Minibinder variants against a thymidylate kinase-like protein

The target is a bacterial thymidylate kinase-like domain-containing protein.

Target sequence: MKIISISGLDGSGKSTQAKMLQDFFEKKGKQTYYFHAVQFSVPQALKSFFKKHCLICKLFGKCKVGSDNKPKRGSIETGEKPGVTKAGCIGISLRKIAFIIDVVRFKFLKKKLTRNGIDFLITDRYFYDTVVNISYLENRNTPSKIERYIPQADAAFYLKIQPESIMTRPRVPEQGLQYLKDKKKLYDMFSSLWNFQIIDASLPPEKLFEKILTELKKS

Starting binder sequence: MSDSDFRAQMVFLADYTEEQKEKIRKYFKDNYDVDVEFIPKSEVEGKSPEEIVKLAIKRFPGYDVYILVYEDGGMILYDVEDDSILEFPPEN

Folding the sequences together gives this model.
């Protein structure tokens, strides 16, 4: 089974490209599985319960990143609700533990999919996107050490687009332009570390898809 | 895990009150379908990862995966089928 991951900003066209890849391979008689990293991850709501009890920070280590350097700005339009874009010390530690649990769950998912004859696992986000989000929430320009344990994709695409272009699309992220700018900086910086195949996501969907297929043929 | 293809045992290698233990057990069961138990810090002090894994399996048998969590946030992952140990250092 081969893993094709698609990473990038919210609104960069990841879901569209993942679906187009599925349709393409299935028309060739291949078996595919759609993996959505956010739906694979556990619910965020119950993590808020443990934030009220500093005991969880003590259990999973201290929050290493102070809240003093770079405030979480992506929540201007969403208000001050704790969530994916804003987290305290406890929420950050829980995200790292959730990452390791999800790596374990994914290991067994891979075994099951391989036994069931799946040829391609196509991702809409992947563990790369999870590590980017953790670094964003920690106000860091370096990936967490947990990045060493990302289950490697056979092909890893980064749909690179200007945040301003996303803001003109029908599905604008609630966190706004500054959130997108801050996350783009992280994706751009980490893309070299992870040897992403960078694709210009400002192209029309069909042109973008043809570039992805061209890169897949080279591997 | 929607279909429960495997059973995971998380073991915290630290000392907690019974109230803390119950809150932790409930959190991981409800959110991850992962069972949680505890080994006192005194029982793991000075032991190798392999020794701690053997102790965890002996005390809490019947799982496919063991996730051992140190007080500092370091972790050991043991997969029974693969007989493999993976270590995760604490974040600095």

Nothing here is measured in a lab: all structures are computed, and each effect is judged from the predicted interface.

1. M1Y/Y16V/F28L. In the starting binder, M1 has no stable contact, loop residue Y16 rests on target L59, and F28 in helix 1 meets target I97 and I101. Predicted binding is reduced. The pose shifts and Y1 reaches target R105, but V16 only grazes target L55 and L28 loses contact. The smaller side chains probably leave hydrophobic surface uncovered.

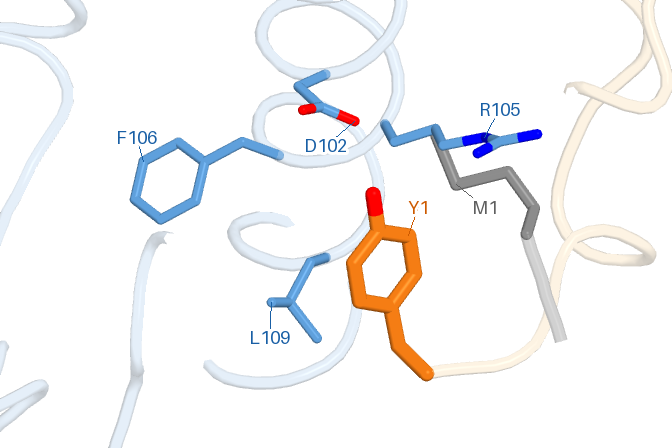
M1Y near target D102, R105, F106 and L109, with the old binder overlaid on the new pose (old side chain gray, new orange, target residues blue). Only one of the repeated predictions is pictured each time, with dashes for its possible hydrogen bonds; the text goes by what most predictions agree on, which may be fewer bonds.

2. F6V/A8I. Loop residue F6 lies against target V104, R105 and F108, while A8 in strand 1 has no partner. The variant comes out ahead in the prediction and becomes the parent sequence. In a shifted pose, V6 keeps target R105 and F108, and I8 covers target V104 and R105. Two branched side chains may fit this patch better than one ring.

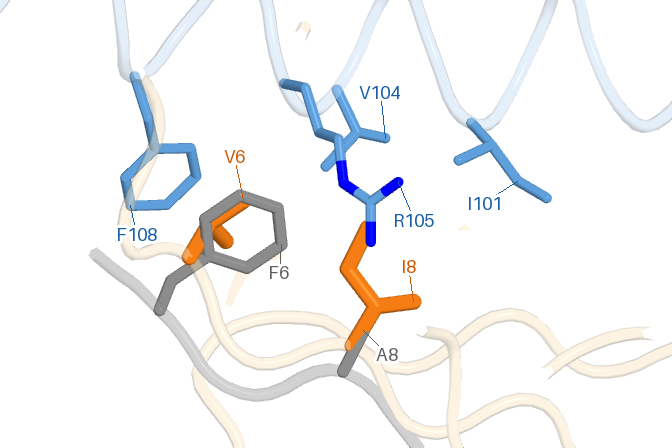
F6V/A8I with target I101, V104, R105 and F108.

3. I67N/E71R/E87D. I67 in strand 3 brushes target I100 and I101, loop residue E71 skims target L59 to G61, and E87 in strand 5 has a backbone hydrogen bond to target Y149. The predicted effect is strongly negative. D87 keeps that bond, R71 makes no lasting contact, and N67 grazes only target I100. A polar amide beside hydrophobic residues is a plausible cost.

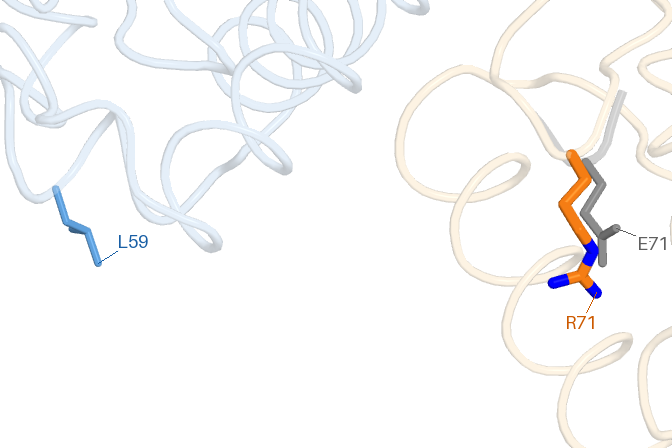
E71R with target L59.

4. K23R/Y27T/F28Y. Along helix 1, K23 grazes target L55, Y27 covers target L46, F50 and L94, and F28 meets target I97. The set is predicted to be neutral and is not kept. R23 and T27 lose contact as the pose shifts, but Y28 spans target I97 and I101, and binder M10, F12 and I67 gain packing that may offset the losses.

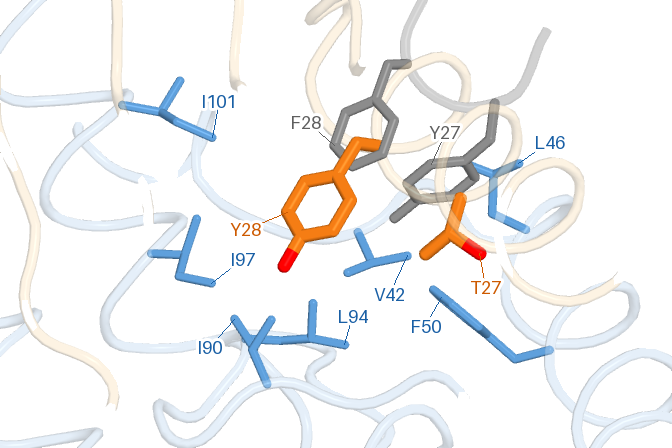
Y27T/F28Y with target V42, L46, F50, I90, L94, I97 and I101.

5. F28V/E91Y. F28 sits on target I97, and loop residue E91 forms a salt bridge with target K96, though close to the target's acidic E138. The pair is computed to be unfavorable. V28 no longer reaches the target, and Y91 trades the salt bridge for packing against target F60. Either loss could be responsible.

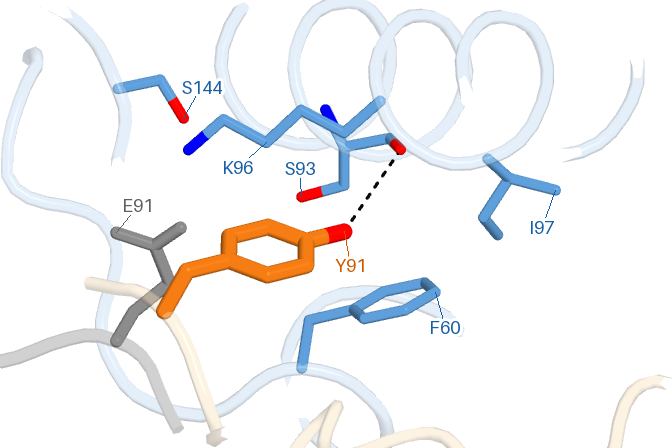
E91Y with target F60, S93, K96, I97 and S144.

6. I8F/V69L/E71F. I8 contacts target V104 and R105, V69 in strand 3 meets target F60, and E71 skims target L59 to G61. This variant comes out behind in the prediction. F8 adds target I101, L69 moves to target I97, and F71 finds target K86. The extra bulk may displace the binder, since the pose shifts and its S4 and V6 leave target R105.

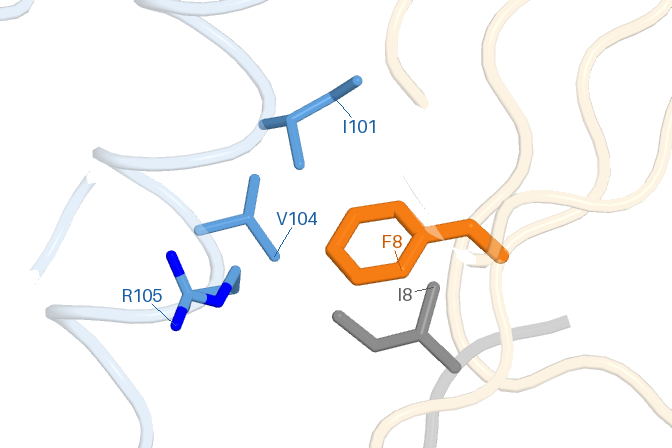
I8F with target I101, V104 and R105.

7. F12Y/E71Q/D82L. F12 in strand 1 rests on target L59, E71 lightly touches the same region, and loop residue D82 pairs with target K107. Predicted binding is sharply reduced. Y12 only grazes target L94 and I97, Q71 has no partner, and L82 just reaches target K107. The lost salt bridge and a hydroxyl near hydrophobic surface may both contribute.

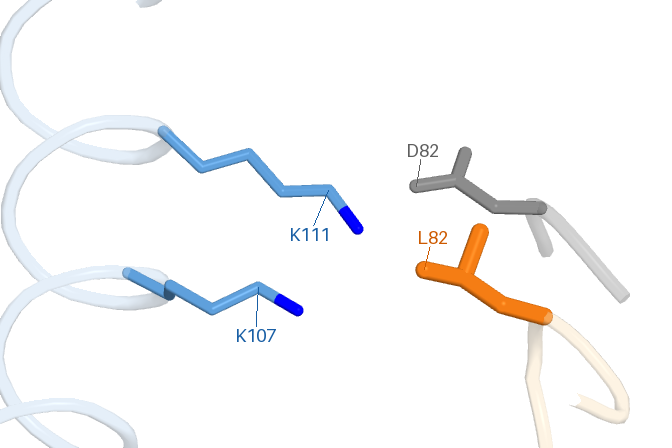
D82L with target K107 and K111.

8. Y16K/I24L. Y16 lies on target L59, and I24 in helix 1 touches target L55 and L59. Predicted binding is essentially unchanged, and the parent sequence stays. Neither new residue holds a contact, but in the shifted pose binder M10 gains target I97 and binder F28 gains target I101. Packing around target L55 and L59 appears replaceable.

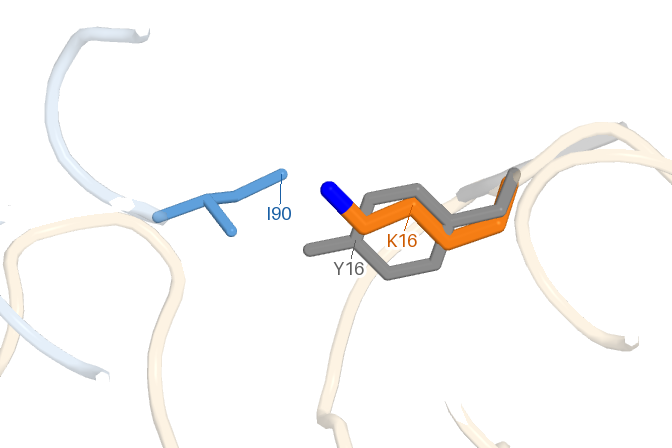
Y16K with target I90, the old binder overlaid on the new pose.

9. D3S/I67V/E91R. Loop residue D3 hydrogen-bonds to target Y33 and, through backbone, to target K112; I67 brushes target I100 and I101; E91 pairs with target K96. The combination is predicted to be strongly deleterious. S3 and R91 disengage, and V67 grazes only target I100. Reversing the charge beside a lysine is a likely cost, though the other edits may share it.

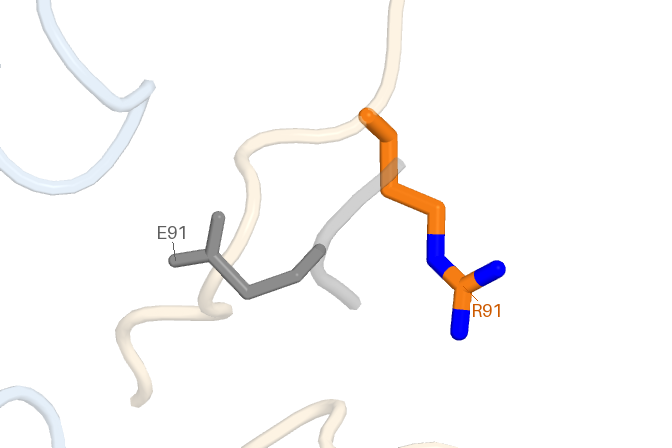
E91R, the old binder overlaid on the new pose, with no target residue near enough to draw.

10. D33I/I67E/E87D. Loop residue D33 and strand residue E87 make backbone hydrogen bonds to target R105 and Y149 respectively, and I67 borders target I100 and I101. The variant falls far behind in the prediction. I33 loses its bond, D87 keeps its own, and E67 grazes target I97, I100 and I101. Shielding a carboxylate from water among these isoleucines is probably costly.

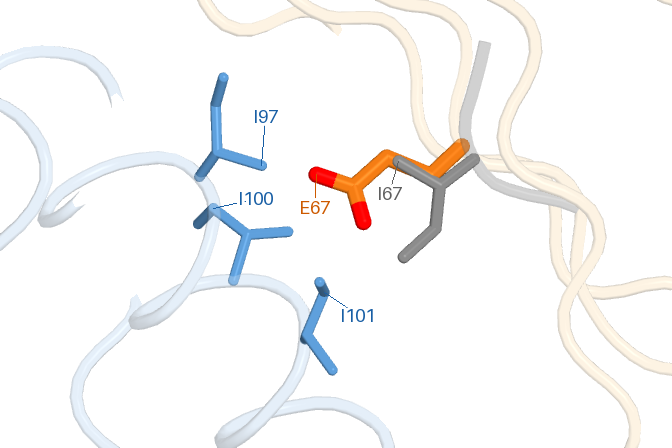
I67E with target I97, I100 and I101.

11. Y70W/L77Y/D82P. Y70 in strand 3 skims target L59, L77 in strand 4 sits on target V104, and D82 pairs with target K107. These edits are computed to be highly unfavorable. Y77 keeps target V104 and hydrogen-bonds to target K107, but W70 and P82 lack contacts, and binder E81 loses target K111. The new bond probably cannot replace the salt bridges, and proline may distort the loop.

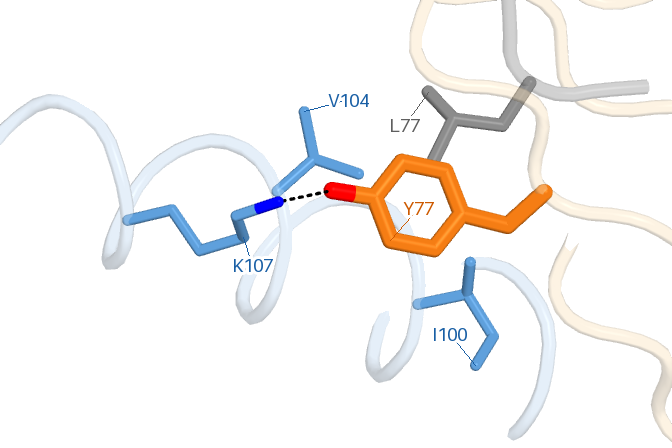
L77Y with target I100, V104 and K107.

12. K23F/D82E/F88I. K23 grazes target L55, D82 pairs with target K107, and F88 in strand 5 lies against target I100 and Y149. Predicted binding is improved, making this the parent sequence. F23 nestles against target F49, L55 and I56, E82 bridges target K107 and K111, and I88 retains the ring's partners. Added hydrophobic packing and charge pairing could both help.

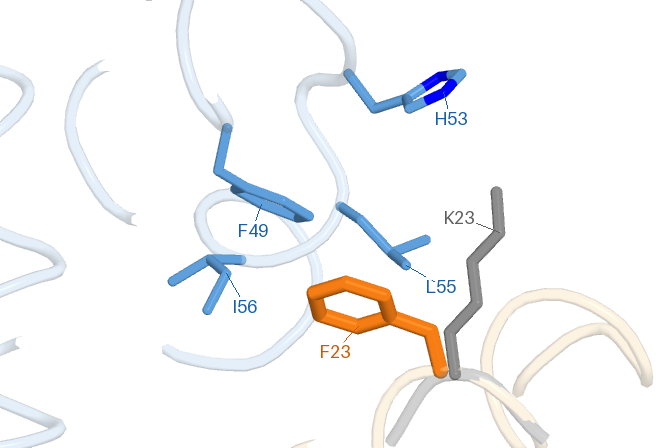
K23F with target F49, H53, L55 and I56.

13. V69A/E82M/E91M. V69 now has no stable contact, E82 pairs with target K107 and K111, and E91 bridges target K96 and R140 while hydrogen-bonding to target S144 and K145. The predicted effect is negative. A69 and M82 have no partners, while M91 lies against target K145, I146 and Y149 with a backbone bond to target K96. Nonpolar packing seems a poor substitute for these salt bridges.

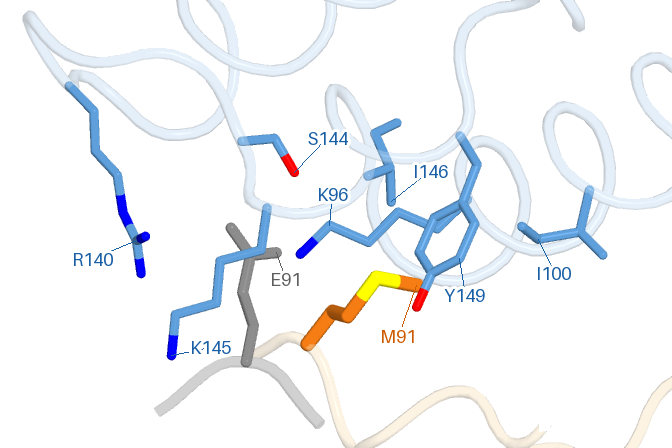
E91M with target K96, I100, R140, S144, K145, I146 and Y149.

14. D3N/M75Q/E82Q. D3 hydrogen-bonds to target Y33, M75 in strand 4 rests on target I100, and E82 pairs with target K107 and K111. The set is predicted to be deleterious. N3, Q75 and Q82 merely brush target R105, I100 and K111 respectively. Amides cannot form salt bridges and suit an isoleucine less than methionine does, which may explain the decline.

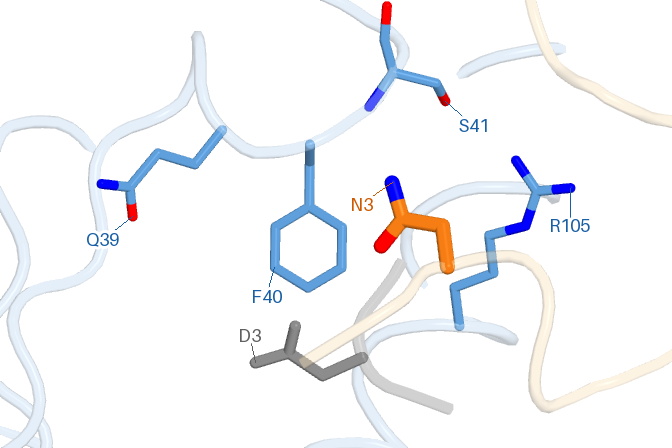
D3N with target Q39, F40, S41 and R105, the old binder overlaid on the new pose.

15. M1N/F23I/I24G. M1 now contacts target F35, D102, F106 and F127, F23 covers target F49, L55 and I56, and I24 meets target L59. The variant comes out about level in the prediction and is not carried forward. N1 and G24 lose contact, and I23 keeps only target F49. The contacts do not explain why so much lost packing is tolerated.

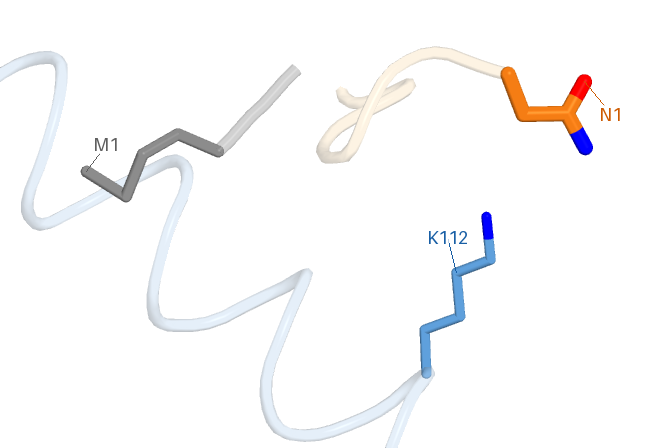
M1N with target K112, the old binder overlaid on the new pose.

16. Q20N/Y32K/E82D. Q20 in helix 1 touches target L55, loop residue Y32 lies on target A98 and I101 with a backbone bond to target R105, and E82 bridges target K107 and K111. The edits are computed to be favorable and are kept. N20 meets target I90, K32 has no partner, and D82 retains target K107. The pose shifts, bringing binder F12 onto target I92 and L94; this reseating may matter more than the new side chains' own contacts.

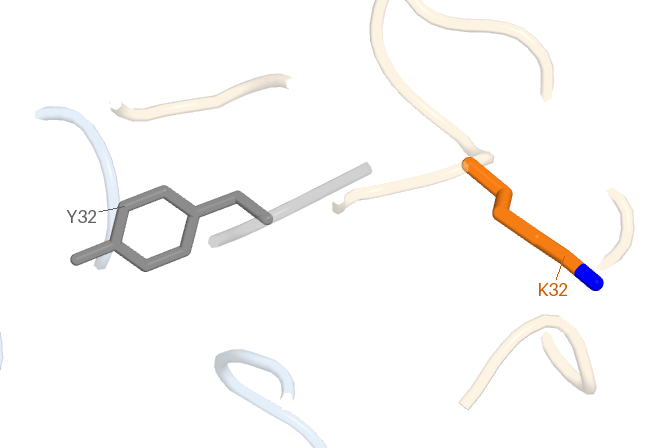
Y32K, the old binder overlaid on the new pose, with no target residue near enough to draw.

The best design comes from trial 16 and is far ahead of the start in the prediction. It carries F6V/A8I/Q20N/K23F/Y32K/F88I, with position 82 back at aspartate.

Final sequence: MSDSDVRIQMVFLADYTEENKEFIRKYFKDNKDVDVEFIPKSEVEGKSPEEIVKLAIKRFPGYDVYILVYEDGGMILYDVEDDSILEIPPEN

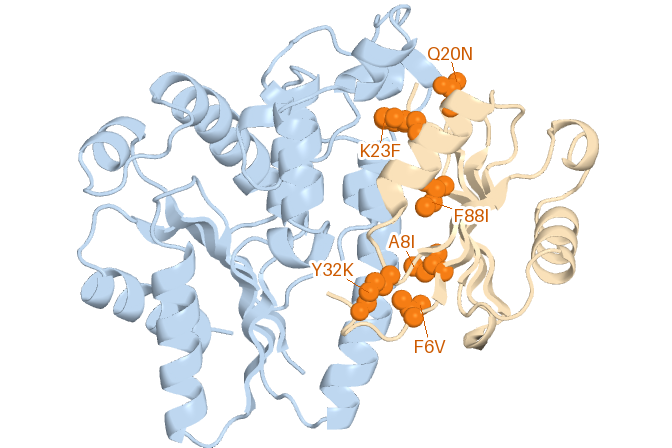
The final complex, with the target pale blue, the binder pale orange and side chains that differ from the start as orange spheres.

The predictions favor a hydrophobic binder face over the target's helical L94, I97, I100, I101, V104 and F108. Binder V6, I8, M10, V65, I67, M75, L77 and I88 supply aliphatic side chains, while F12, F23, Y27 and F28 gather rings around target L94. Contacts near target L55 and L59 appear dispensable.

Around this face, the predictions favor acids opposite the target's basic residues: binder D5 with K112, D33 with R105, D79 and D82 with K107, E81 with K111, and E91 with K96 and R140. Either aspartate or glutamate serves at binder position 82.

They disfavor variants that remove the acid at binder position 3, 82 or 91, make I67 polar or smaller, or replace the ring at 28 with a smaller aliphatic group. Variants replacing binder E71 also fall behind, although its light contacts do not explain why. Every trial combines edits, so these preferences are inferred from patterns rather than isolated effects.